# Edits to a minibinder against pneumococcal 8-oxo-dGTP diphosphatase

The starting design was a 93-residue minibinder that laid two helices and their connecting loop against 8-oxo-dGTP diphosphatase from Streptococcus pneumoniae.

Target: MPQLATICYIDNGKELLMLHRNKKPNDVHEGKWIGVGGKLERGETPQECAVREILEETGLKAKPVLKGVITFPEFTPDLDWYTYVFKVTEFEGDLIDCNEGMLEWVPYDEVLSKPTWEGDHTFVEWLLEDKPFFSAKFVYDGDKLLDTQVDFYE

Starting design: GKLPLTPEQQREAERLARELMQKAQNEASAEGARSGGKVQSVKDMSPEERAENERRARRIQIAKDFRKMIESGEAENEADYERQKARLEAAIQ

In silico complex, binder last:
Amino acid sequence: MPQLATICYIDNGKELLMLHRNKKPNDVHEGKWIGVGGKLERGETPQECAVREILEETGLKAKPVLKGVITFPEFTPDLDWYTYVFKVTEFEGDLIDCNEGMLEWVPYDEVLSKPTWEGDHTFVEWLLEDKPFFSAKFVYDGDKLLDTQVDFYE
Amino acid sequence: GKLPLTPEQQREAERLARELMQKAQNEASAEGARSGGKVQSVKDMSPEERAENERRARRIQIAKDFRKMIESGEAENEADYERQKARLEAAIQ
């Protein structure tokens, strides 16, 4: 069975809320800055997962908007990942401390300077530019991005 | 070894976890209504606000821990299941 996951970029109009993954043991994302998200649980839709993960990691109630899907072939040993990508501009509540890492608001012009998965720079730019809904494939070997493909849907 | 949850225990656990998460959602809405939509970071909270925020964070963590048991379908033992359930029930109140 492939791994299904969500990733959400919470956007306040000038900054993205990002999670510096520095607290979770055996974390595939160790040391990287990513959006909020996580693995789908049994029976969840991507939307349900996104809402739950945002609440769990940030304490915020949100209305995420699905912007695309990225396939990561063999992102972990013998396991393909399918990640649902959300943009979040409607949210409310106060932040909580996250046990998976540190939450920080990162200005748009500083996002690309953070240690991220190399491909994340590409699809975050798609989100910030309001590109149409996308279906993409990002092929990694360890931390190295070997290939990308994308289809945009008008 | 670990103890498989019965189907009834599984259903009960799922219901309680959903109830606690719904409570957490409602709390975020109430905070949003008070703040006019502005998000407050933990660093900017008064001591009273931080204390309430910590209680809310604990409720969220309790639900998250319980969901791990639900996903695995197993508890360490019957006593552990009952302790975790009691934590969750108390957090809902």
């Amino acid at each position: 069975m492939p791994q299904l996951a969500t990733i959400c970029y919470i956007d306040n109009g000038k900054e993205l809320l990002m999670l510096h993954r520095n607290k979770k043991p055996n974390d595939v994302h160790e040391g990287k800055w990513i959006g909020v998200g996580g693995k789908l649980e049994r029976g969840e839709t991507p939307q349900e997962c996104a809402v739950r993960e945002i609440l769990e990691e940030t304490g915020l109630k949100a209305k995420p908007v699905l912007k695309g899907v990225i396939t990561f072939p063999e992102f972990t040993p013998d396991l393909d990942w399918y990640t649902y990508v959300f943009k979040v501009t409607e949210f409310e509540g106060d932040l909580i401390d996250c046990n998976e890492g540190m939450l920080e608001w990162v200005p748009y012009d500083e996002v690309l300077s953070k240690p991220t998965w190399e491909g994340d720079h590409t699809f975050v730019e798609w989100l910030l530019e309001d590109k149409p809904f996308f279906s993409a494939k990002f092929v990694y070997d360890g931390d190295k991005l070997l290939d990308t493909q994308v289809d945009f849907y008008e | 070894g670990k103890l498989p949850l019965t189907p009834e225990q599984q259903r009960e656990a799922e219901r309680l976890a959903r109830e606690l998460m719904q409570k957490a959602q409602n709390e975020a809405s109430a905070e949003g209504a008070r703040s006019g939509g502005k998000v407050q970071s933990v660093k900017d909270m008064s001591p009273e606000e931080r204390a309430e925020n910590e209680r809310r964070a604990r409720r969220i963590q309790i639900a998250k821990d319980f969901r791990k048991m639900i996903e695995s379908g197993e508890a360490e033992n019957e006593a552990d299941y009952e302790r975790q359930k009691a934590r969750l029930e108390a957090a809902i109140q």

Binder helix 1 rested on target Leu55 and Lys61, the loop followed target Asp94 to Asp97, and helix 2 crossed target Ile96 and Glu56 to reach target Glu41. Every structure here, like every gain, loss or tie, was computed rather than measured.

Each binder mutant was made from, and compared with, the best design so far, called the reference.

## Helix 1 and the connecting loop

Q25L with S41E was predicted to improve binding and became the reference. Binder Leu25 kept the glutamine's contact with target Leu55 and added Lys61, whose long nonpolar stem plausibly suited leucine. Binder Glu41 leaned on target Trp105, which serine had only grazed. Either edit could have supplied the gain.

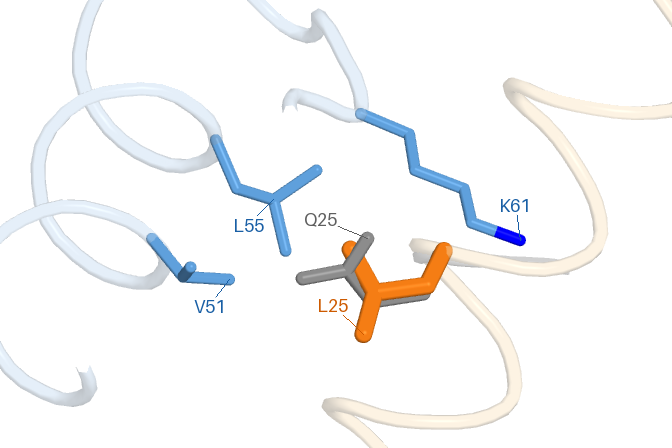
Q25L beside target Val51, Leu55 and Lys61, with the old side chain gray, the new one orange and target residues blue. Throughout, dashed lines are the polar contacts of just the one model drawn; the description keeps to bonds found in a majority of the models.

E31R with Q40R came out slightly ahead in the prediction and was carried forward. Binder Glu31 had placed a negative charge beside target Asp94, whereas Arg31 formed a salt bridge with it, a possible source of the small gain. Binder Arg40 preserved the glutamine's main-chain hydrogen bonds to target Asp94 and Leu95.

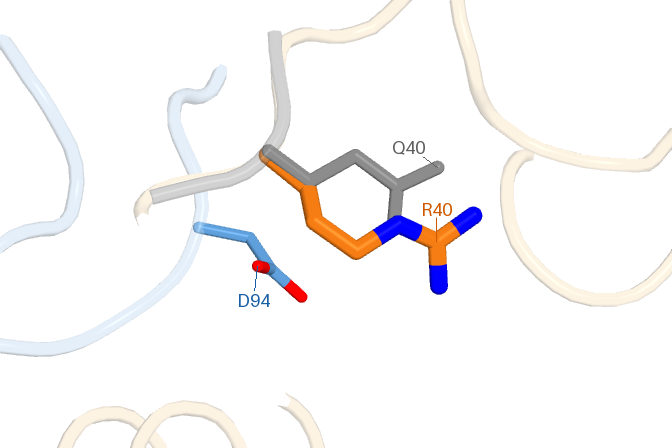
Q40R next to target Asp94.

L25E with R40Y underperformed in silico and was dropped. Binder Glu25 only skimmed target Leu55 and Lys61, while Tyr40 retained the arginine's contacts. A charged group replacing leucine on a largely nonpolar patch seemed the likelier cause.

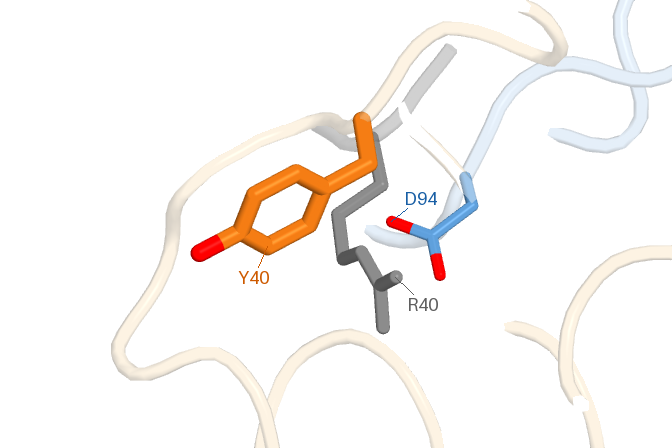
R40Y shown with target Asp94.

## Helix 2 and neighboring sites

With E41F and R56S, predicted affinity fell sharply, and the reference stood. Binder Phe41 spread over target Leu95 and Leu103 to Trp105, but Ser56 lost both of the arginine's hydrogen bonds, to the backbone of target Gly59 and Asp94. Binder Asn53 and Gln61 also lost hydrogen bonds. The added aromatic surface apparently could not replace this polar network.

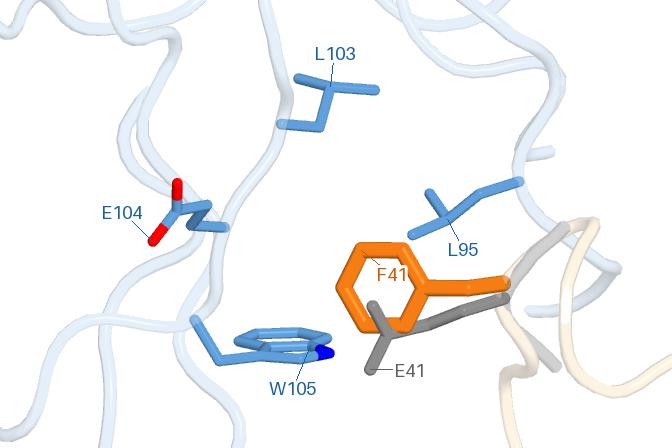
E41F among target Leu95, Leu103, Glu104 and Trp105.

I60K with K64R was predicted to impair binding severely and was discarded. Binder Ile60 had lain against target Leu55 and Glu56, and binder Lys64 had paired with target Glu100. The mutant could not be placed reliably, so its contacts explained nothing, although burying a charge is generally costly.

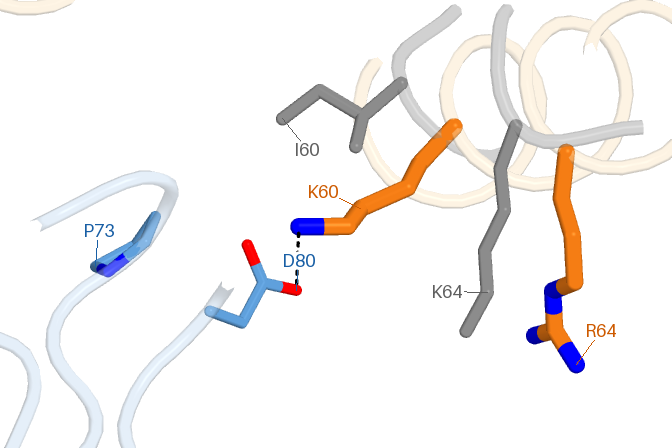
I60K and K64R with target Pro73 and Asp80, the old binder overlaid on the new pose.

M45L with A63F outperformed the reference in silico and replaced it. Binder Ala63 had made no lasting contact, while Phe63 lay against target Arg52 and Glu56. Binder Leu45 drew back from target Asp94, and binder Lys64 lost its salt bridge. The ring, covering the stems of two charged side chains, may have outweighed these losses, but it was not tested alone.

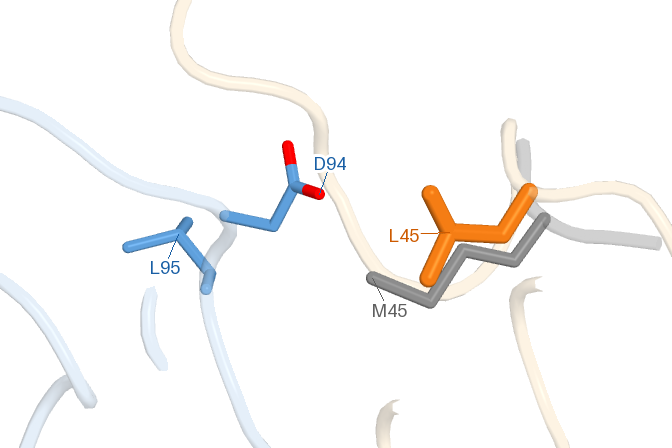
M45L near target Asp94 and Leu95.

Predicted affinity rose slightly with N26D, R31A and R59D, and all three were kept. At binder position 31, the salt bridge to target Asp94 gave way to a small contact with target Gly93. Binder positions 26 and 59 stayed clear of the target, so the contacts did not readily explain the gain.

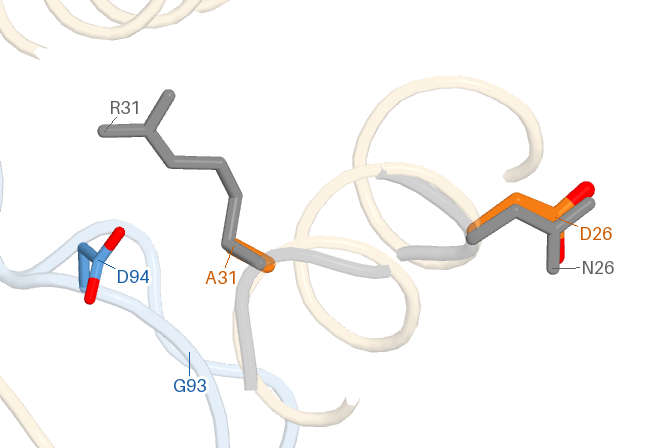
R31A and N26D with target Gly93 and Asp94.

## The loop and the length of helix 2

V39A, V42A and E71R together were predicted to be harmless but no help, and the reference stayed. Binder Ala39 still met target Leu60, Phe91 and Leu95 and added a backbone hydrogen bond to target Gly93, while binder Ala42 lost target Ile96. Binder Arg71 gained a salt bridge with target Glu41 but gave up target Arg42. These changes may have cancelled.

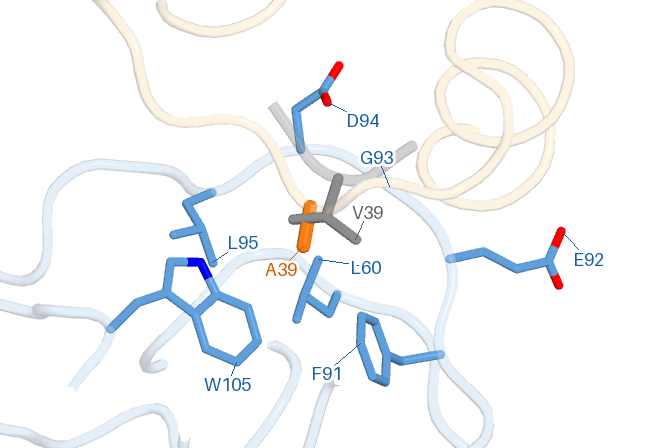
V39A amid target Leu60, Phe91, Gly93, Leu95 and their neighbors.

I60Y with R67M came out far behind in the prediction and was set aside. Binder Tyr60 kept the isoleucine's partners and also reached target Gly59, while contacts along helix 1 shifted. Binder Met67 touched target Glu41 but could not form the arginine's salt bridge. Extra bulk at the center, the lost charge pair or both could have been responsible.

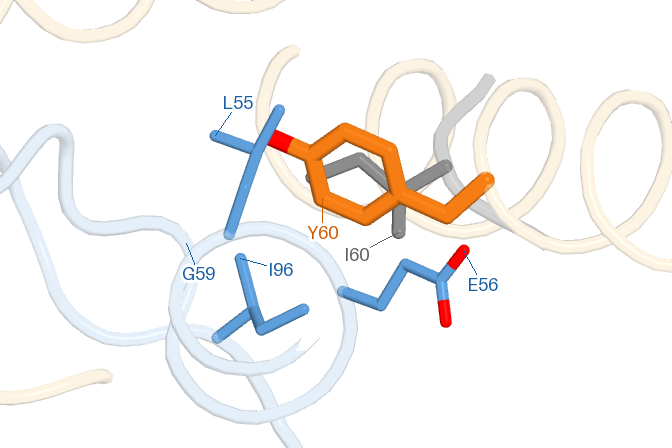
I60Y with target Leu55, Glu56, Gly59 and Ile96.

E41Y with K64R left predicted affinity about level and was not adopted. Binder Tyr41 engaged target Leu95, Glu104 and Trp105 more fully than glutamate had, and binder Arg64 added salt bridges to target Glu56 and Glu100. Why these brought no gain was unclear. Tolerance of Arg64 here pointed to I60K as the likelier problem in the earlier pair.

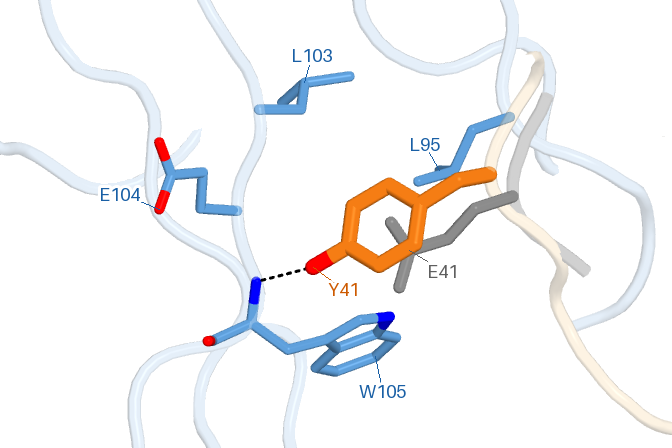
E41Y beside target Leu95, Leu103, Glu104 and Trp105.

## The target-facing sides of both helices

The mutant carrying M21Q, S35R and V42Y was predicted to be harmful and was dropped. Binder Met21 had rested on target Val51 and Arg52, which the more polar glutamine hardly reached. Binder Arg35 gained a salt bridge to target Asp94 as binder Arg40 lost its own, and binder Tyr42 met target Asp97 instead of Ile96. Reduced nonpolar contact was a plausible cause.

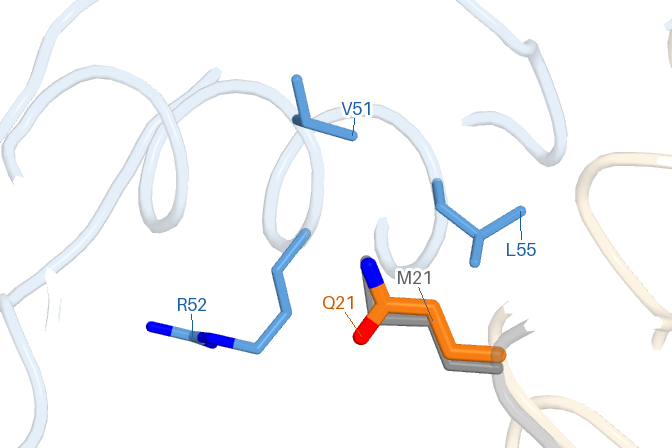
M21Q near target Val51, Arg52 and Leu55.

Q61R with E71R roughly tied in silico, leaving the reference in place. Binder Arg61 lost the glutamine's hydrogen bond to target Asn99. Binder Arg71 again exchanged contacts with target Arg42 for a salt bridge to target Glu41, so relieving that like-charge pairing had brought no net benefit in either combination.

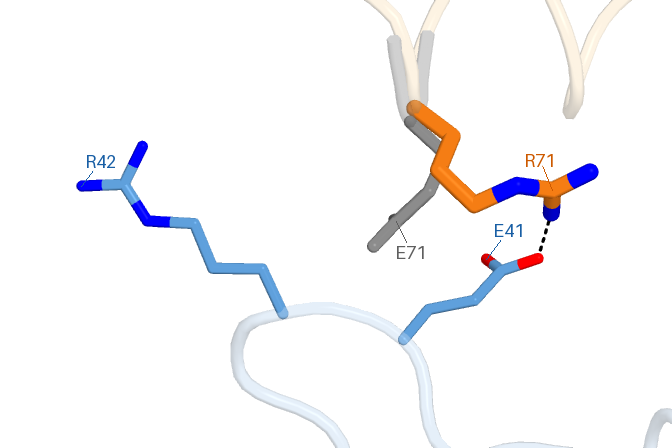
E71R beside target Glu41 and Arg42.

Predicted affinity fell steeply with L25V and S29W, and neither was kept. The shorter binder Val25 lost target Lys61 and scarcely reached Leu55. Binder Trp29 leaned on target Lys61 but lacked the serine's hydrogen bonds to it and to target Glu92. Binder Met21 and Ala24 lost contacts too, suggesting that helix 1 had been unseated.

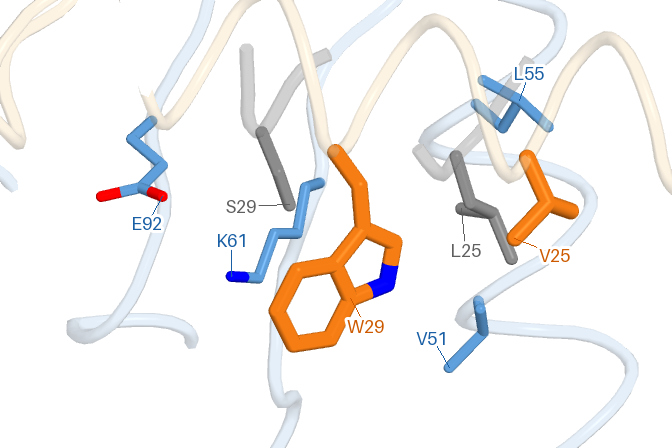
L25V and S29W with target Val51, Leu55, Lys61 and Glu92.

## Around target Arg42 and Asp94 to Asp97

I70W with E71D made little difference to predicted binding and was not retained. Binder Trp70 added contact with target Arg42, and the shorter Asp71 eased the close approach to target Glu41. Both binder positions kept their hydrogen bonds to target Arg42, which may explain the tolerance.

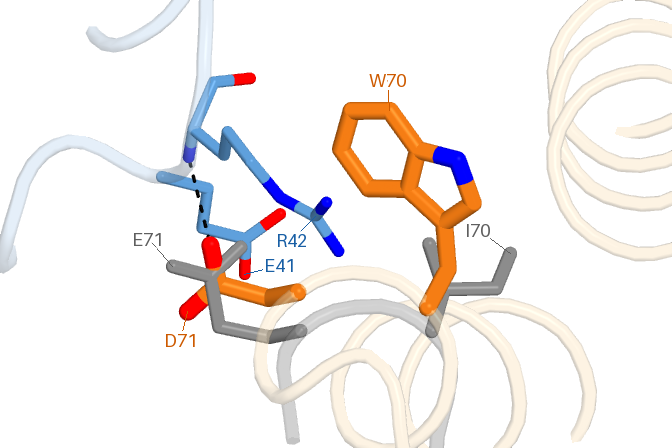
E71D and I70W next to target Glu41 and Arg42.

Q10W with R40N came out about even in the prediction, so the reference held. Binder position 10 only brushed target Arg42 with either side chain. Binder Asn40 replaced the salt bridge to target Asp94 with hydrogen bonds and kept the backbone pairing with target Leu95, apparently a fair exchange.

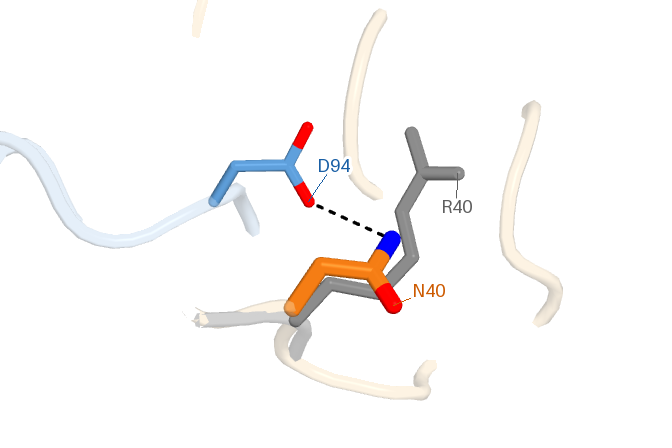
R40N shown with target Asp94.

R40K with V42Y was predicted to be neutral and was not carried forward. Binder Lys40 lost the salt bridge but bonded to target Asp94 and Leu95 through its backbone, while binder Tyr42 gave up target Ile96. The loop seemed to depend more on its main chain than on these side chains.

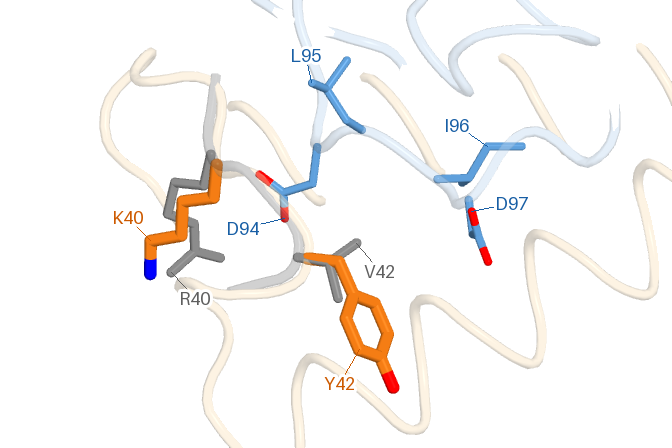
R40K and V42Y along target Asp94, Leu95, Ile96 and Asp97.

A57V with I70Q was predicted to impair binding and was rejected. Binder Val57 touched target Ile96 as alanine had, but nearby binder Ile60 lost target Leu55 and Ile96. Binder positions 70 and 71 also lost the hydrogen bonds from their backbones to target Arg42. Crowding at the center or loosening at the edge could have explained the decline.

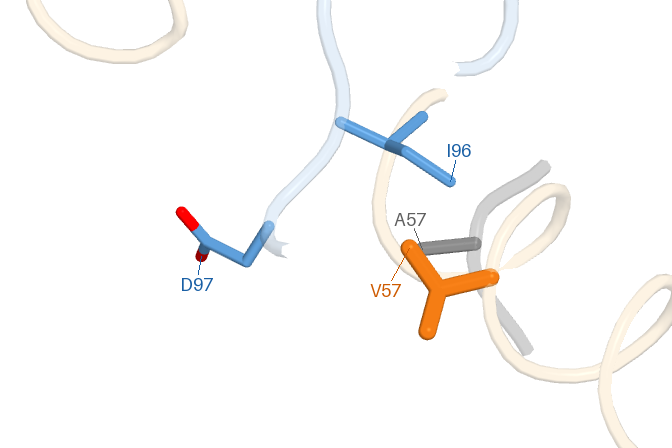
A57V beside target Ile96 and Asp97.

## The whole interface

The best design was the reference established by N26D, R31A and R59D. Relative to the start it carried Q25L, N26D, E31A, Q40R, S41E, M45L, R59D and A63F, and it came out far ahead in the prediction, with a confidently modelled interface.

Final design: GKLPLTPEQQREAERLARELMQKALDEASAAGARSGGKVREVKDLSPEERAENERRARDIQIFKDFRKMIESGEAENEADYERQKARLEAAIQ

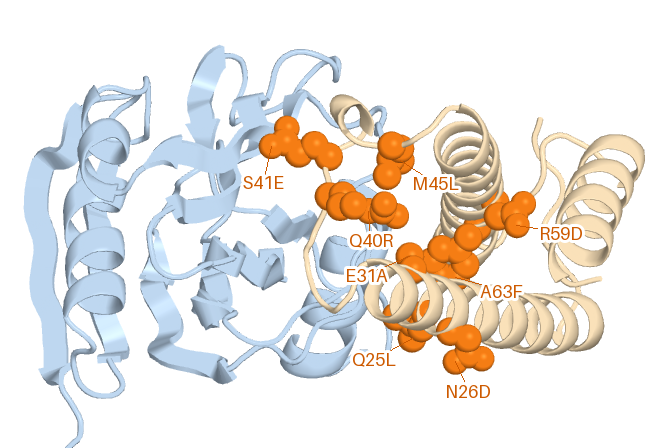
The final complex, with the target pale blue, the binder pale orange and side chains that differ from the start as orange spheres.

The predictions favored a nonpolar center over target Val51, Arg52, Leu55, Glu56 and Ile96, built from binder Met21, Leu25 and Ile60, a small Ala57 and an aromatic Phe63. Around it they favored specific polar links: binder Ser29 to target Lys61 and Glu92, binder Arg56 to the target backbone at Gly59 and Asp94, and binder Arg67 to target Glu41. Binder position 40 paired with target Leu95 through its backbone and accepted arginine, lysine or asparagine. Binder positions 39, 41 and 71 also tolerated change.

Because edits always came in groups, these preferences remained inferences. The predictions disfavored mutants that put charge or bulk at binder position 60, shortened or charged Leu25, made Met21 or Ile70 polar, enlarged Ser29 or Ala57, or removed Arg56 or Arg67.